Nanobody variants against a CGCGG family rSAM-modified RiPP protein from Bacillales

Target sequence: MEKNWSVSLEEDNYINNIELLVNDALTAVSQTAKGFYVNIVTPAKLGNPDDYLTDVLQLHFGNKVDAQFIDQCGCGGYVLRVWKSK

Starting nanobody, numbered sequentially along its chain: QLQLQESGPGLVKPSETLSLTCTVSGGSVSSVLYAWSWIRQPPGKGLEWIGHIVSSFGPDYNPSLKNRVTISVDTSKNQFSLKLSSVTAADTAVYYCARRRAGKSGYDSRGQGTLVTVSS

Here is the predicted structure of the unmutated complex.
């Protein structure tokens, strides 16, 4: 994706399978071009994505990404913005 | 329960490639929550991190070894492997495979280790 974009990972199957959510988040970040970001919208029931997703993003991408929890969207989900800096 | 077992030749000639395989049982090498790591301990020295691989998103290597190291995963055999090219006597060490959970600083499982000697 050579643009800033968003992906919603809010379906109920993610609540019961956090590894699926993590895998789909990693895929979205890998599809994001250098210099752009993806907003990853996560289920409200899983709480703040900084608690379970940010460490895995750092494990896989290291200093190539910069992740920041930015807000809870109007839909109730939590938004993690991930910049692809390299 | 998770078990890691190193296998490969214990003797490698200088300039050749050291090749080791870690067989994982009681867990999956395809899990995205873990780093699958190689570490080594030269005689009389501390542990040195060689590198790790995290699923299909690629490996990360110790900068001092980066140009000689390849780590790969074989999901069909539930294994991950180390290749270290152009070895010298300085590469003689006990080699360990290990697993680390994302966000943790230590390994939650480690193999028994295998001695690899580089000698003519």
């Amino acid at each position: 994706m050579e643009k800033n974009w968003s992906v919603s990972l809010e379906e109920d199957n993610y609540i019961n399978n956090i590894e699926l959510l993590v895998n789909d988040a990693l895929t979205a970040v890998s599809q994001t071009a250098k210099g752009f970001y993806v907003n990853i919208v996560t289920p409200a029931k899983l709480g703040n994505p900084d608690d379970y997703l940010t460490d895995v993003l750092q494990l896989h991408f290291g200093n190539k990404v910069d992740a920041q929890f930015i807000d809870q969207c109007g839909c109730g989900g939590y938004v993690l913005r991930v910049w692809k800096s390299k | 329960q998770l078990q890691l077992q190193e296998s490969g030749p214990g003797l490698v000639k200088p300039s050749e490639t050291l090749s080791l395989t870690c067989t994982v049982s009681g867990g999956s090498v395809s899990s995205v929550l873990y780093a699958w790591s190689w570490i080594r301990q030269p005689p009389g020295k501390g542990l040195e991190w060689i590198g790790h691989i995290v699923s299909s998103f690629g490996p990360d290597y110790n900068p001092s070894l980066k140009n000689r190291v390849t780590i790969s995963v074989d999901t069909s055999k539930n294994q991950f492997s180390l290749k270290l090219s152009s070895v010298t006597a300085a590469d003689t060490a006990v080699y360990y495979c290990a697993r680390r959970r994302a966000g943790k600083s230590g390994y939650d499982s480690r193999g028994q280790g295998t001695l690899v000697t580089v000698s003519s």

All structures and binding outcomes here are computed predictions, not measurements.

1. Problem: In the binder's CDR2, Ser55 grazes target His60, and Phe57 rests against target Leu26, His60 and Phe61. What is the likely effect of S55L with F57V? Solution: A predicted gain in binding, so this variant becomes the running best. Leu55 has no stable target contact and Val57 keeps only His60, which leaves the gain unexplained.

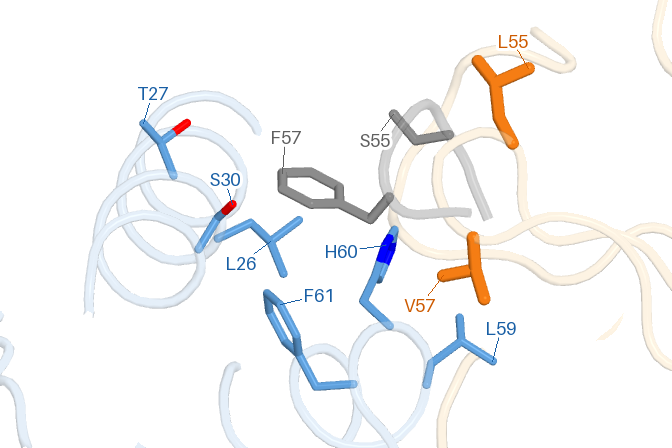
F57V and S55L near target Leu26, His60 and Phe61, with old side chains gray, new ones orange and target residues blue. Dashes in these pictures mark polar contacts in a single prediction; the text counts only contacts that most of the models share.

2. Problem: Binder Ser31 in CDR1 hydrogen-bonds to target Glu19, and Val54 in CDR2 lies against target Leu59. Would S31T with V54A make a stronger or weaker binder? Solution: Weaker, by prediction. Thr31 keeps the bond, but Ala54 only brushes target His60. Binder Ala35, Ser56 and Val57 gain contacts with target Leu59, Asn23 and Leu26, respectively, while binder Val32 loses its packing against His60. These shifts may not repay the lost valine contacts.

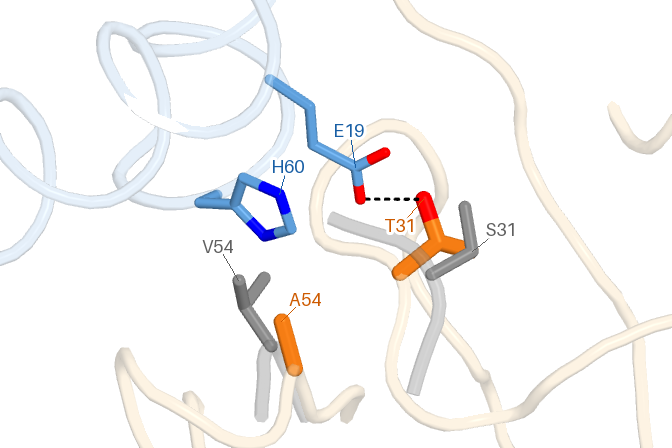
V54A and S31T near target Glu19 and His60, with the old binder laid onto the new pose.

3. Problem: Binder Tyr34 in CDR1 skims target Leu59, while Ala102 in CDR3 nestles against target Asp55, Val56 and Leu59. Would a variant with Y34S and A102I lose grip? Solution: Yes, its predicted grip loosens sharply, and no reliable pose emerges. Isoleucine may be too bulky for the alanine's space, though losing the tyrosine could also matter.

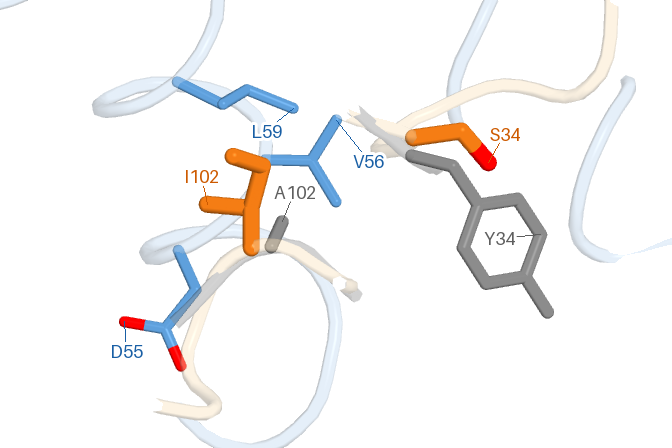
A102I and Y34S on the earlier design's pose, near target Asp55, Val56 and Leu59.

4. Problem: Binder Val54 contacts target Leu59, and Ser56 in CDR2 lightly touches target His60. Claim: V54L with S56T binds better than the running best. Agree or disagree? Solution: Disagree; it is predicted to bind far worse and cannot be placed with confidence. Both mutations add bulk, so either might crowd the target helix.

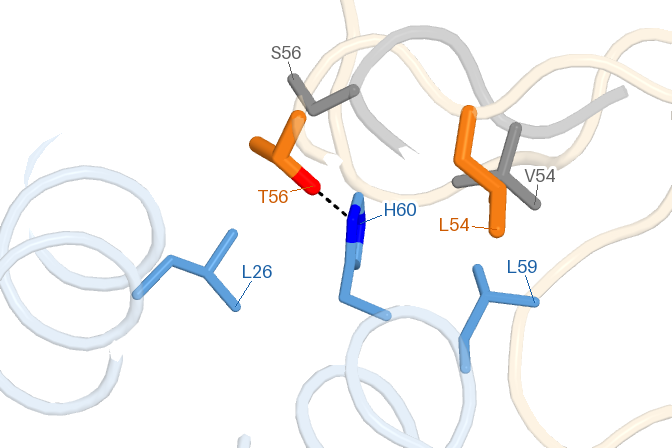
V54L and S56T beside target Leu26, Leu59 and His60.

5. Problem: Binder Ala35 in CDR1 just reaches target Leu59, which binder Val54 presses against. With A35Q and V54L, does the nanobody hold on as well as before? Solution: No, its modelled hold is far weaker, with no dependable pose. V54L recurs from round 4, suggesting that leucine fits poorly, although it is never tested alone.

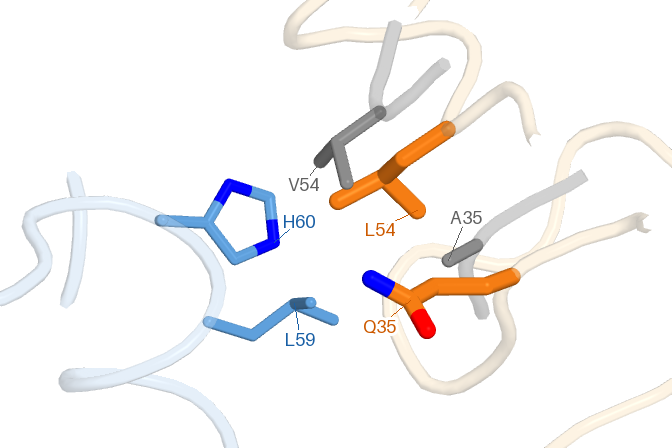
V54L and A35Q beside target Leu59 and His60.

6. Problem: Binder Tyr34 grazes target Leu59, and binder Val57 leans on target His60. What is the likely effect of Y34R with V57E? Solution: A large predicted loss in binding, with the pose left uncertain. Both mutations put charge near a largely nonpolar patch, where shedding water may be costly.

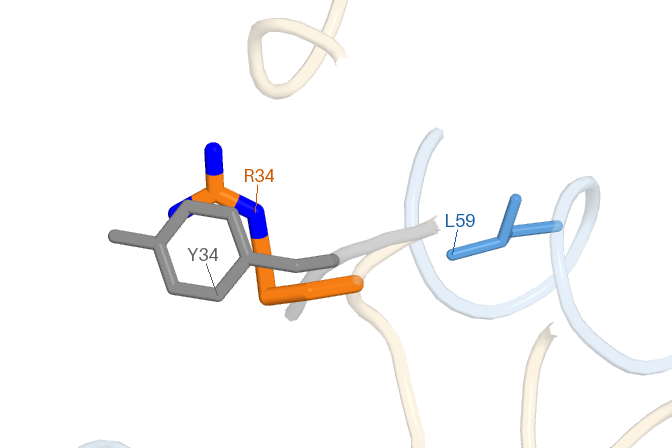
Y34R on the earlier design's pose, near target Leu59.

7. Problem: Binder Leu33 in CDR1 sits against target Val22. Would L33F make a stronger or weaker binder? Solution: Stronger, by prediction, and L33F joins S55L and F57V in the running best. Phe33 keeps Val22 and also reaches target Glu19 and Val56. Its broad ring bridges two helical stretches, apparently outweighing the loss of binder Ser31's hydrogen bond to Glu19 and binder Val32's contact with target Asn23.

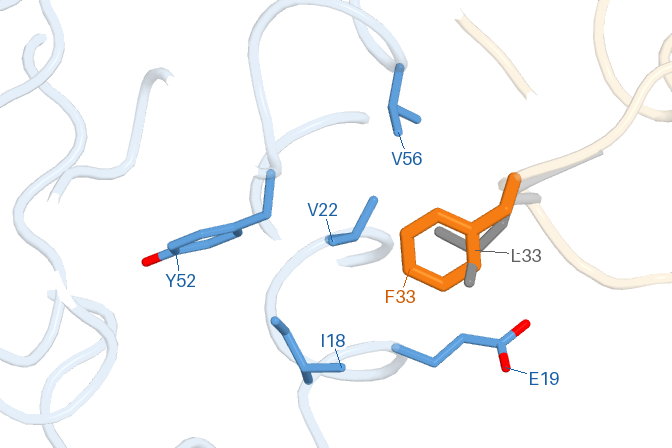
L33F among target Glu19, Val22, Tyr52 and Val56.

8. Problem: Binder Phe33 now lies across target Glu19, Val22 and Val56. Would the F33N variant lose grip? Solution: Yes, its computed grip loosens greatly, and no trustworthy pose remains. A small polar amide probably cannot replace the ring against the target's valines.

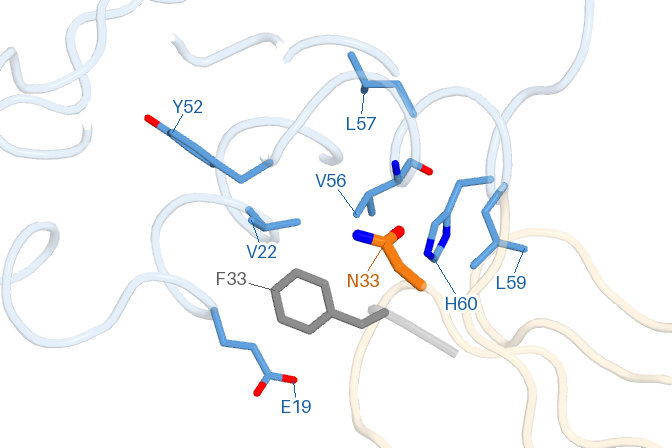
F33N on the earlier design's pose, near target Glu19, Val22 and Val56.

9. Problem: Binder Ser31 now only brushes target Glu19, while Phe33 covers target Glu19, Val22 and Val56. Claim: S31T with F33G improves on the running best. Agree or disagree? Solution: Disagree; predicted binding is far worse, with no clear placement. Glycine removes the ring entirely, which round 8 makes the likelier cause.

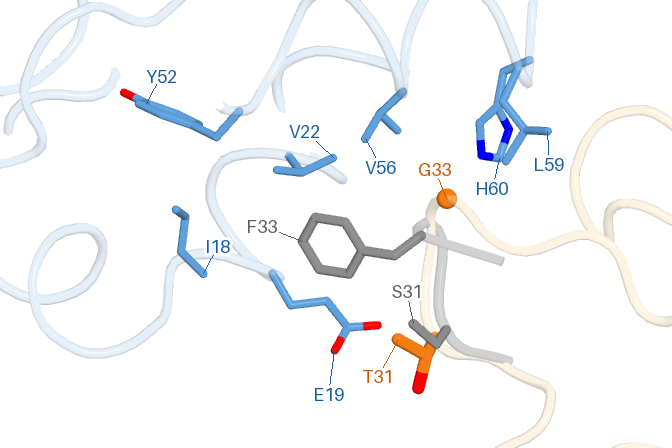
F33G and S31T on the earlier design's pose, near target Glu19, Val22 and Val56.

10. Problem: The methyl group of binder Ala102 meets target Asp55, Val56 and Leu59. Does the A102V variant hold on as well as before? Solution: No, it is expected to hold far less well, and its pose is unreliable. This lone mutation suggests a space too tight for a branched side chain, consistent with isoleucine in round 3.

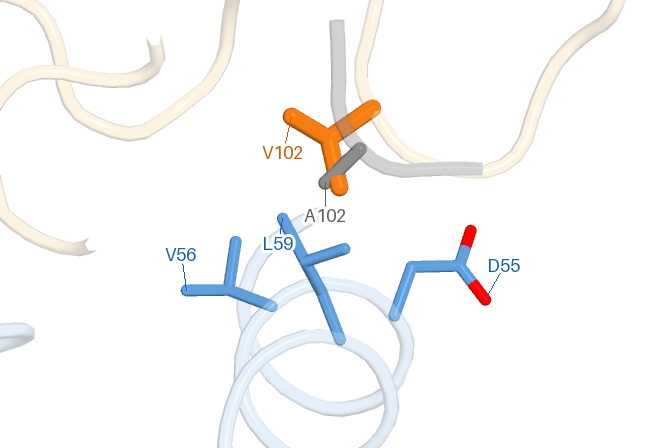
A102V beside target Asp55, Val56 and Leu59.

11. Problem: Binder Ser31 skims target Glu19, and Ala102 fits against target Asp55, Val56 and Leu59. What is the likely effect of S31A with A102G? Solution: A large predicted loss, without a convincing pose. Glycine may leave a gap and make CDR3 more flexible, though S31A could contribute.

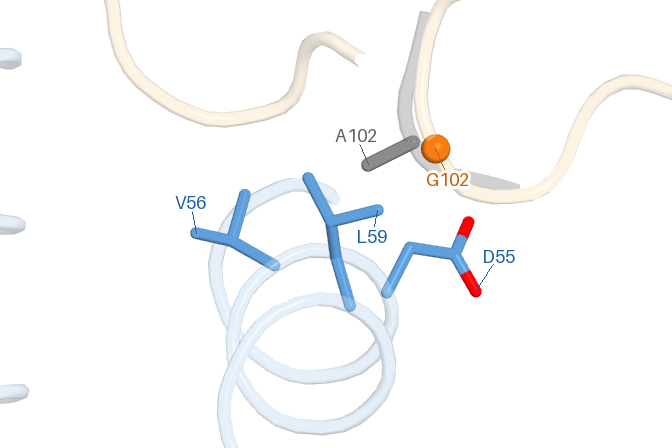
A102G on the earlier design's pose, near target Asp55, Val56 and Leu59.

12. Problem: Binder Ala35 makes glancing contact with target Leu59, and Val57 rests on target His60. Would A35E with V57G make a stronger or weaker binder? Solution: Far weaker, by prediction, and the binder's placement is uncertain. A carboxylate beside nonpolar Leu59 is a plausible cause, but this round cannot separate the mutations.

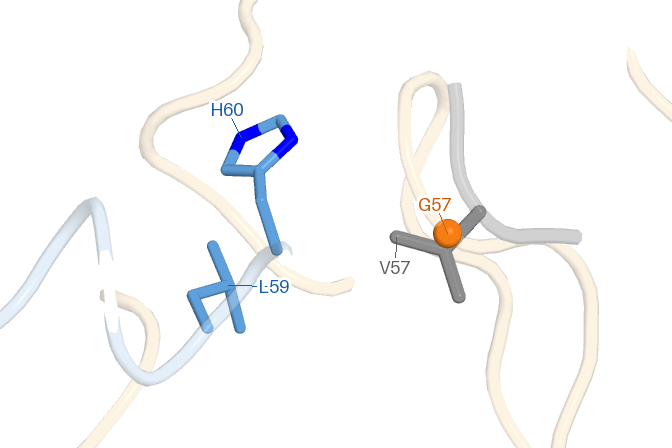
V57G on the earlier design's pose, near target Leu59 and His60.

13. Problem: Binder Tyr34 just reaches target Leu59, while Val54 presses against target Leu59 and His60. Would a variant with Y34L and V54S lose grip? Solution: Yes, its modelled grip loosens severely, leaving no reliable pose. Small, polar serine may forfeit valine's packing, and the missing tyrosine ring may also count.

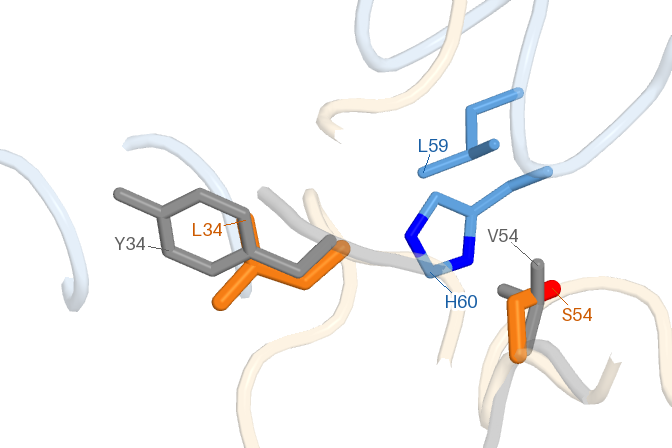
V54S and Y34L on the earlier design's pose, near target Leu59 and His60.

14. Problem: Binder Val32 in CDR1 contacts target Val22, Leu26, Val56 and His60, with a backbone hydrogen bond to His60. Binder Arg100 in CDR3 grazes target Leu59. Claim: V32I with R100W beats the running best. Agree or disagree? Solution: Disagree; it is predicted to bind worse. Ile32 keeps Val22, His60 and the bond, but trades Leu26 and Val56 for target Glu19. Trp100 settles against Leu59, which may not offset the lost nonpolar contacts.

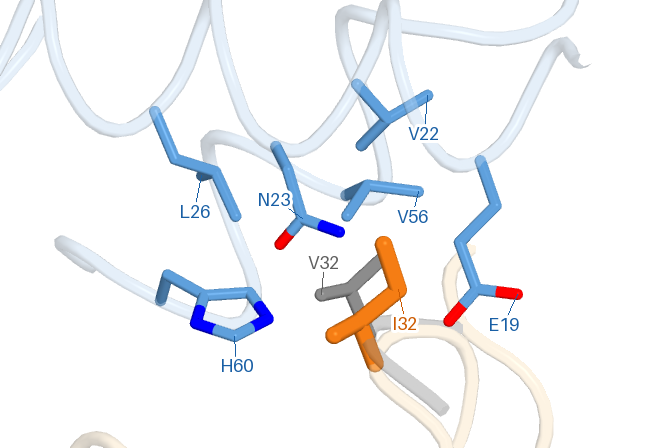
V32I among target Glu19, Val22, Leu26, Val56 and His60.

15. Problem: Binder Ala35 lightly touches target Leu59, and Val57 lies against target His60. With A35M and V57G, does the nanobody hold on as well as before? Solution: No, its predicted hold is weaker. Met35 packs against Leu59, while Gly57 only skims His60. Methionine seems better tolerated than glutamate in round 12, which also carries V57G, as suits a nonpolar neighbor.

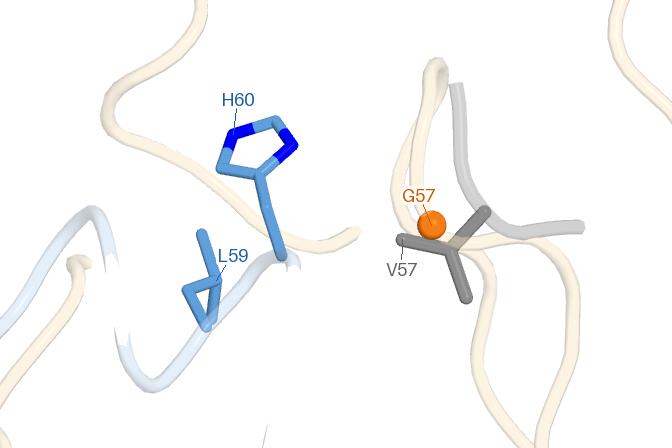
V57G beside target Leu59 and His60.

16. Problem: In the running best, binder Ser56 hydrogen-bonds to target His60, and binder Val57 leans on the same residue. What is the likely effect of S56I with V57G? Solution: A large predicted gain, and both mutations are kept. Ile56 lies against target Leu26 and His60, Ile56 and Gly57 make backbone hydrogen bonds to His60, and binder Ala35 now rests against target Leu59. Isoleucine may supply nonpolar packing while glycine lets the backbone approach, but neither is tested alone.

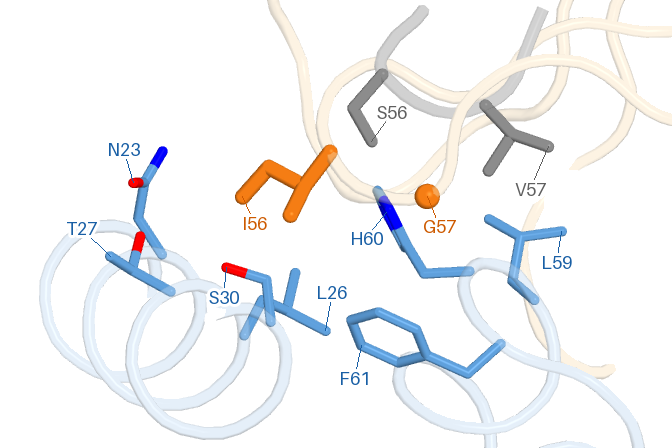
S56I and V57G near target Leu26, Leu59, His60 and Phe61.

The best design overall comes from round 16. It differs from the start by L33F, S55L, S56I and F57G, and is predicted to bind far better, with a confidently modelled interface.

Final sequence: QLQLQESGPGLVKPSETLSLTCTVSGGSVSSVFYAWSWIRQPPGKGLEWIGHIVLIGGPDYNPSLKNRVTISVDTSKNQFSLKLSSVTAADTAVYYCARRRAGKSGYDSRGQGTLVTVSS

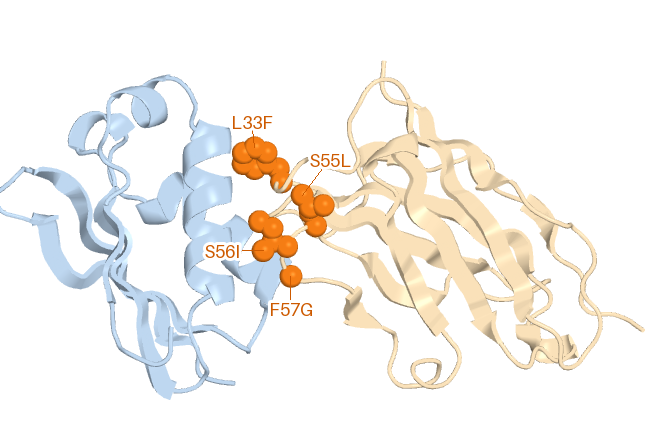
The whole final complex, with the target pale blue, the binder pale orange and side chains that differ from the start as orange spheres.

The predictions favor a binder that covers the target's helical patch of Val22, Leu26, Val56 and Leu59 with closely fitted nonpolar side chains. They also favor backbone hydrogen bonds to target His60, here from binder positions 32, 56 and 57.

On the binder, single mutations give the firmest guidance: an aromatic ring at 33 to span target Glu19, Val22 and Val56, and a small alanine at 102 against target Asp55, Val56 and Leu59. Paired mutations favor Ile56 together with Gly57 and, more tentatively, keeping valine at 32 and 54 and alanine at 35. Tyr34 is also safest kept despite its scant contact, since every pair that replaces it is predicted to bind far worse.

The predictions argue against a small or polar residue at binder position 33 and a branched one at 102. Less certainly, they disfavor glycine at 102, resizing Val54, and adding charge near target Leu59 and His60.